Engineer: This site mixes exposed nonpolar side chains with glutamates and glutamines, and a binder has to accommodate both. The target is a helix-turn-helix protein from Alphaproteobacteria, and the binder is a nanobody.

Target: MDNEPWQRRAKAAGLSQKMLAEMTGRPVNTISRQIRGEHGAVPLHLIAVITAWELMGEEQRDEWRRLLAREAARQDAAG

Starting nanobody: QVQLQESGGGLVQAGGSLRLSCAASAAISSSNPMGWYRQAPGKERAAAAAALSESLTVAADSVKGRFTISRDNAKNTVYLQMNSLKPEDTAVYYCAALPLSPSSPFYWGQGTQVTVSS

Modelled complex:
Amino acid sequence: MDNEPWQRRAKAAGLSQKMLAEMTGRPVNTISRQIRGEHGAVPLHLIAVITAWELMGEEQRDEWRRLLAREAARQDAAG
Amino acid sequence: QVQLQESGGGLVQAGGSLRLSCAASAAISSSNPMGWYRQAPGKERAAAAAALSESLTVAADSVKGRFTISRDNAKNTVYLQMNSLKPEDTAVYYCAALPLSPSSPFYWGQGTQVTVSS
């Protein structure tokens, strides 16, 4: 059973808080507080990302990183 | 307006099969990773399967070989084929679009109940 559960699970799966911040468009310190569940439940969108990442191998994780990079490039080109 | 709509849930005997469908609105890009999640009574909602593309998919160890996620980008629809169902697969199943940026955010569906009787 995980104590401090979502922070430890993300770390164990190699999912950085910086990457979570990039995915969600939120500051890293906001991600840090949310993932610890300080005064409430961890937001479902973080649970969703963490549990999906946990079931992926390197090929799937690399593809998700590639999609993130392409999305960032599209946003730079658009604006 | 509903962004993701699941269908195909129901009651099935152990060993049976079901196919879930998830229609995504045009607001959800075919580039978003898509997933099927499930939440059994008293448990946390967790990913059962995910598709990074039409050809790159993955399933949780507990359902691997039994569940297959697929997506049809032309129809903006995601499917979950569930075979060899077990009572422990009983859950509400949710379709989700996983985030890539603030402009490609996370979405959940409303869920569809799957009940597997022994």

Analyst: All structures and effects here come from computational prediction, not measurement. Numbering runs sequentially along each chain, with no antibody scheme. The nanobody's framework lies against the target's L44, A48 and T51, its CDR1 and CDR2 loops meet the area around W64, and CDR3 reaches as far as Q75. Edits are always to the binder, and each trial is compared with the current lead, initially the starting design.

Engineer: What happens to binding with L56R+S103T?

Analyst: It is predicted to go down. In CDR2, R56 forms a salt bridge with target E59, but binder positions 56, 57 and 58 all lose touch with target Q60. In CDR3, T103 keeps serine's hydrogen bond to target Q75. The exposed charge pair may not repay the lost contacts.

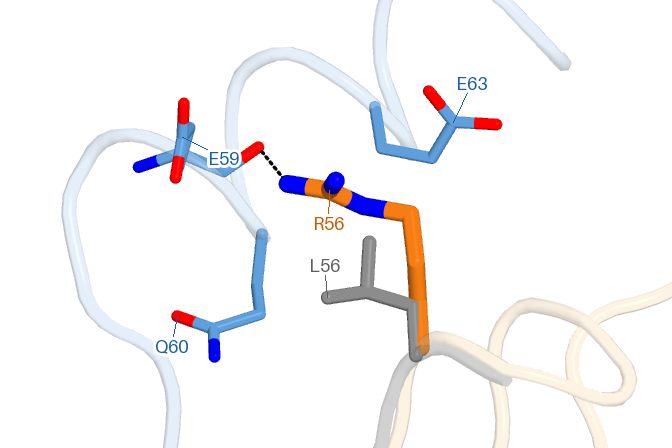
L56R beside target E59, Q60 and E63, with the old side chain gray, the new one orange and target residues blue, as in all close-ups. Each close-up shows one of several predicted models, with close polar atoms joined by dashes; the text goes by what most predictions agree on, which may be fewer bonds.

Engineer: Is P33L+L56I+S104H a weaker or stronger partner?

Analyst: Stronger, the prediction says, and it becomes the current lead. L33 in CDR1 keeps target W64 but leaves L67, I56 keeps only target E63, and position 104 in CDR3 has no steady contact before or after. Elsewhere, binder L52 gains target L67 and binder L98 gains V49, though P99 and T57 lose contacts. Nonpolar packing may have settled better, but no single edit can take the credit.

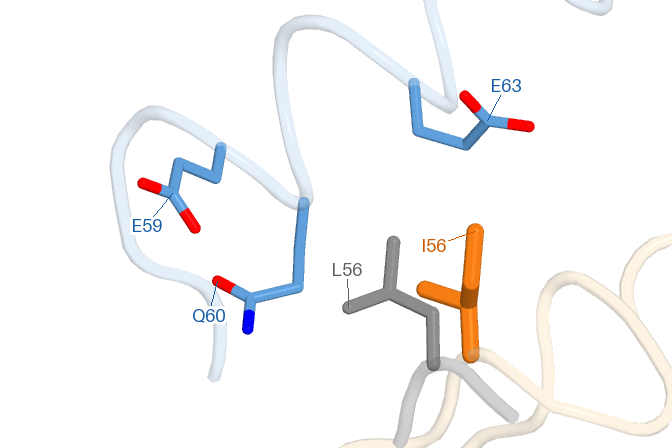
L56I with target E59, Q60 and E63.

Engineer: How does L33F+V58W affect recognition of the target?

Analyst: Predicted recognition suffers badly. F33 adds target A52 and M56, and W58 in CDR2 adds Q60, but binder L98 comes away from target A48 and V49. The large rings may be displacing existing packing.

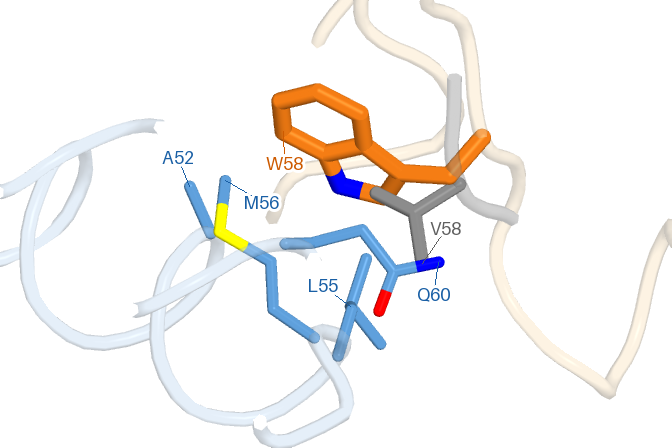
V58W with target A52, L55, M56 and Q60.

Engineer: Would A50R+L52I leave binding unaffected?

Analyst: No, modelled binding drops steeply, and the complex has no reliable arrangement. In the lead's CDR2, A50 grazes target M56 while L52 spans M56, Q60, E63, W64 and L67. A long, charged arginine or a differently branched isoleucine could disrupt that fit, but there are no new contacts to judge by.

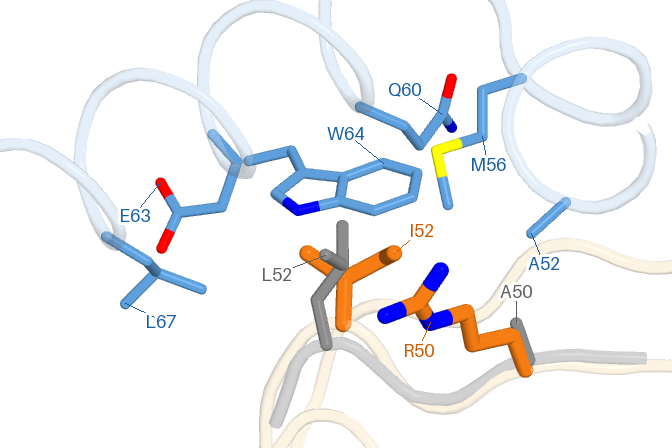
A50R+L52I laid onto the earlier design's pose, with target A52, M56, Q60, E63, W64 and L67.

Engineer: What does S101N+F106Y do to binding?

Analyst: It likely goes up, and this variant becomes the current lead. In CDR3, N101 trades serine's hydrogen bond to target Q75 for packing against E71 and Q75. Y106 keeps target H45 and V49, while T24 passes to binder P102. Slightly larger polar side chains may suit this partly polar surface, though their contributions cannot be separated.

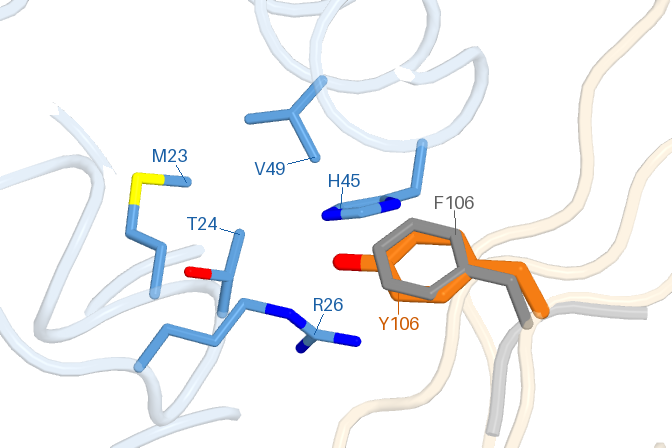
F106Y with target M23, T24, R26, H45 and V49.

Engineer: Does I56L+N101S make a weaker or stronger partner?

Analyst: Weaker, by prediction. Both edits restore starting residues: L56 regains target Q60, and S101 its hydrogen bond to Q75. Binder L100, however, loses target L68, so that nonpolar contact may matter more than the recovered ones.

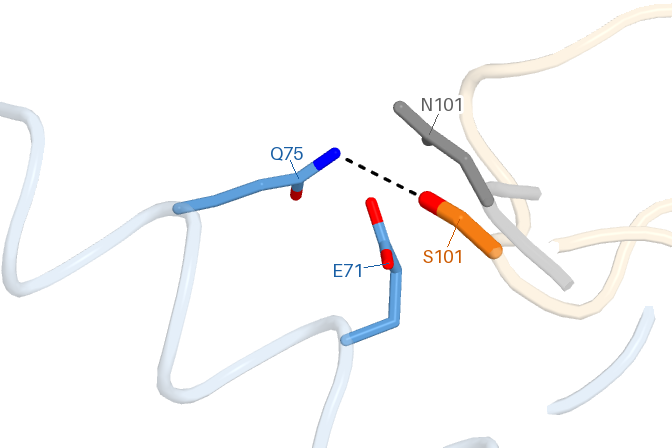
N101S with target E71 and Q75.

Engineer: Can you help me understand how L33V+A59V affects recognition?

Analyst: It suffers greatly in the prediction. V33 still meets target W64, and V59 in CDR2 only brushes L55, as alanine does. The losses are in the framework, where binder A46 leaves target T51 and binder A47 loses both its backbone hydrogen bond to T51 and its contact with A52. The binder may be seated differently.

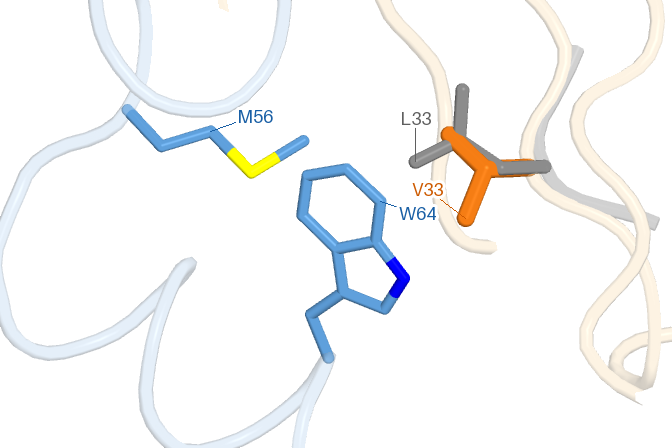
L33V with target M56 and W64.

Engineer: Is it true that L52F+V58F+Y106F leaves binding unchanged?

Analyst: No, a large drop is predicted. F58 and F106 keep their predecessors' partners, but F52 loses target Q60. Binder I56 also leaves target E63, and binder L100 leaves L68. Two new rings in CDR2 may be too bulky.

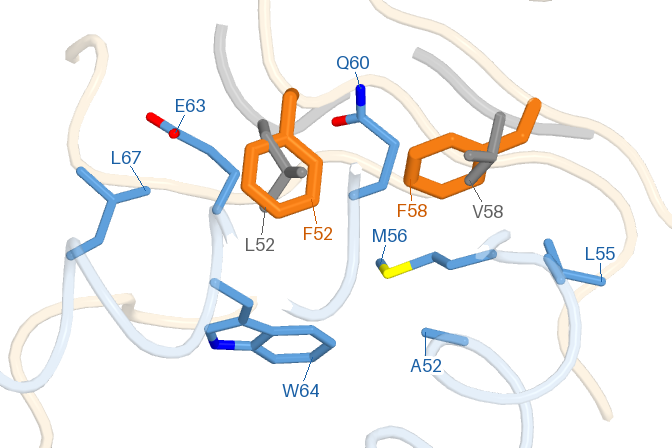
L52F+V58F with target A52, L55, M56, Q60, E63, W64 and L67.

Engineer: What happens to binding with L33I+V58F+L98M?

Analyst: It likely falls a long way. I33 keeps target W64, M98 in CDR3 keeps A48, V49 and W64, and F58 even adds A52. The contacts do not explain the decline.

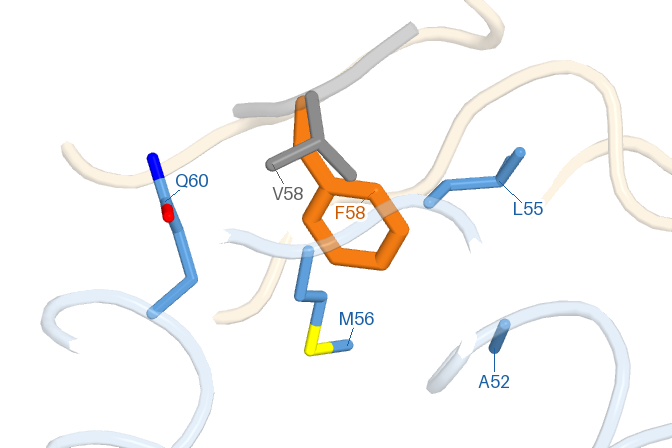
V58F with target A52, L55, M56 and Q60.

Engineer: Is L52T+T57L+L100E a weaker or stronger partner?

Analyst: Much weaker, it appears from the model. T52 gives up leucine's broad packing and merely grazes target L67. E100 leaves target L67 and L68 and sits near E71, where like charges should repel. L57, unlike the lead's threonine, makes a backbone hydrogen bond to target Q60, but that seems too little to replace two packed leucines.

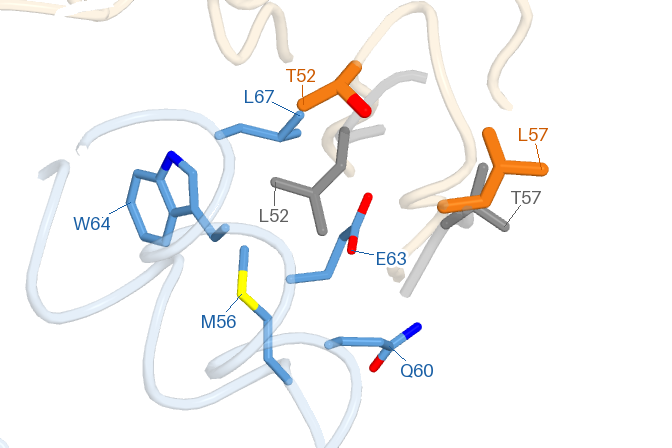
L52T+T57L with target M56, Q60, E63, W64 and L67.

Engineer: What is the effect of L100I+Y106F on recognition?

Analyst: Predicted recognition suffers. I100 retains target L67 and L68, and F106 retains H45 and V49. Binder N101 gains a hydrogen bond to target Q75, but binder L98 loses W64. Altered branching or the missing hydroxyl may shift CDR3.

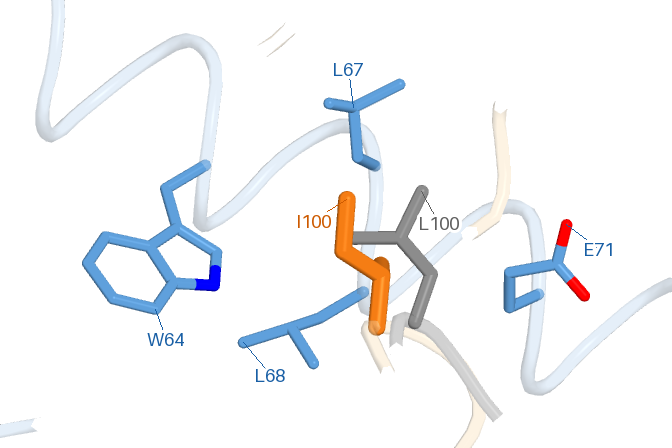
L100I with target W64, L67, L68 and E71.

Engineer: Would binding be the same with P99I+N101P?

Analyst: No, it is expected to drop sharply. Position 99 goes from brushing target L68 to having no steady partner. P101 leaves target E71 for L68 and makes a backbone hydrogen bond to Q75, while binder P102 loses target G25. Proline restricts the backbone, so relocating one may reshape CDR3.

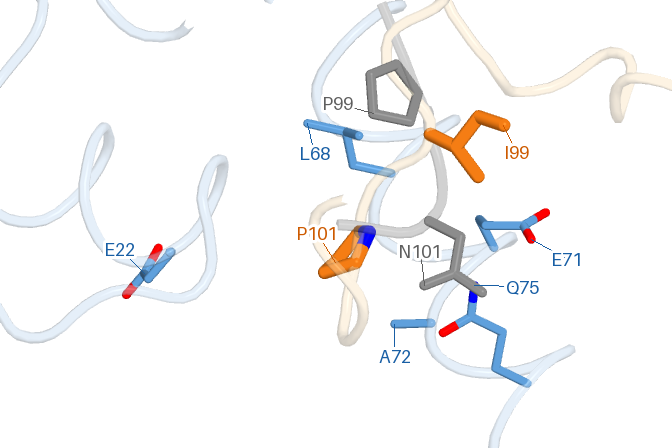
P99I+N101P with target E22, L68, E71, A72 and Q75.

Engineer: How does binding respond to N101S+Y106L?

Analyst: It likely goes down a great deal. S101 keeps target E71 but loses Q75. L106 only skims target H45 and A48, where tyrosine rests on H45 and V49. Binder L98 and P102 also lose target A48 and T24, respectively. A flat ring probably covers this patch better than leucine.

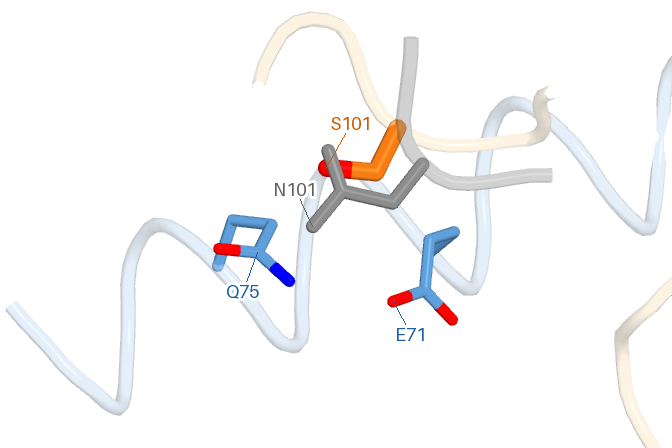
N101S with target E71 and Q75.

Engineer: Is L33F+N101S weaker or stronger as a partner?

Analyst: Far weaker, as modelled. S101 again loses target Q75. F33 adds target A52, but binder L52 loses L67, and binder L98 loses V49 and W64. Both F33 variants cost L98 contacts, which suggests the ring crowds it.

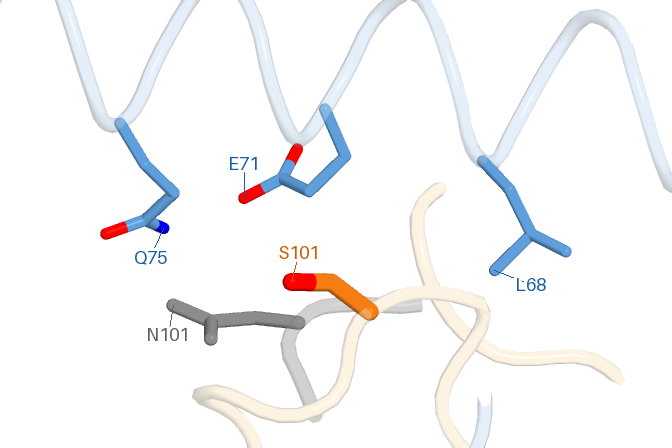
N101S with target L68, E71 and Q75.

Engineer: And how does V58F+N101S+Y106F affect recognition?

Analyst: It suffers heavily in the prediction. F58 adds target A52, S101 loses Q75, and F106 takes T24 over from binder P102. Binder L100 shifts from target L68 toward W64. Every variant with a ring at 58 fares much worse, hinting at limited room, though each carries other edits.

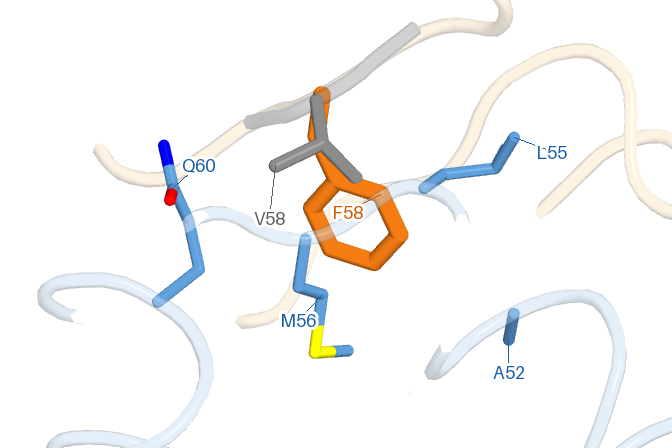
V58F with target A52, L55, M56 and Q60.

Engineer: Is it true that A59P+L100S leaves binding unaffected?

Analyst: No, predicted binding falls sharply, and the binder's placement becomes uncertain. In the lead, A59 brushes target L55, and L100 lies on L67 and L68. Serine is probably too small and polar to cover those leucines, and proline may distort CDR2, but neither idea can be checked against a dependable structure.

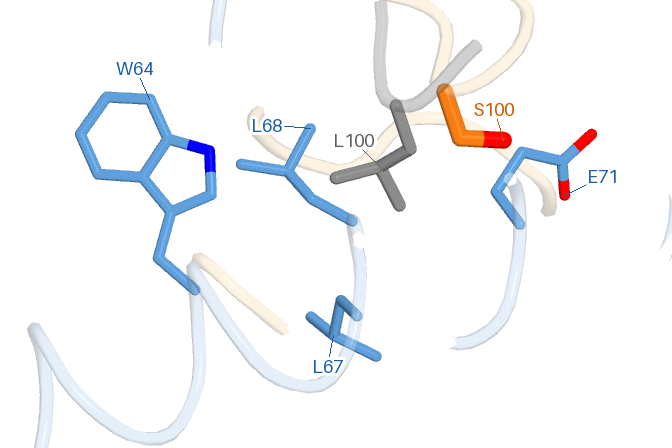
L100S laid onto the earlier design's pose, with target W64, L67, L68 and E71.

Engineer: Which design is best overall?

Analyst: The current lead, carrying P33L+L56I+S101N+S104H+F106Y. It is predicted to bind better than the start, with a confidently modelled interface.

Final nanobody: QVQLQESGGGLVQAGGSLRLSCAASAAISSSNLMGWYRQAPGKERAAAAAALSESITVAADSVKGRFTISRDNAKNTVYLQMNSLKPEDTAVYYCAALPLNPSHPYYWGQGTQVTVSS

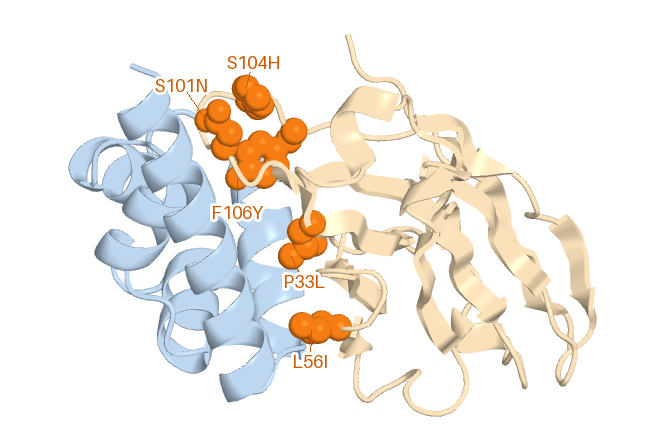
The whole final complex, with the target pale blue, the binder pale orange and side chains that differ from the start as orange spheres.

Engineer: So what does this target want from a binder?

Analyst: The predictions favor medium-sized aliphatic side chains over its nonpolar surface. Binder L33, L52 and L98 surround target W64, binder L100 covers L67 and L68, and binder V58 meets L55 and M56. At the edges, they favor I56 against target E63, N101 against E71 and Q75, and an aromatic at 106, preferably tyrosine, against H45 and V49.

They also favor preserving the framework's hold: binder Y37 hydrogen-bonds to the backbone of target A48, the backbone of binder A47 bonds to target T51, and binder R45 and W108 rest on target L44.

They disfavor rings at binder 33, 52 and 58, small polar or acidic replacements for L52 and L100, larger residues at 50 and 59, and relocated prolines in CDR3. Because edits always come in groups, these preferences are inferences, but overall the predictions favor keeping the nonpolar packing intact over adding a salt bridge, a hydrogen bond or more bulk.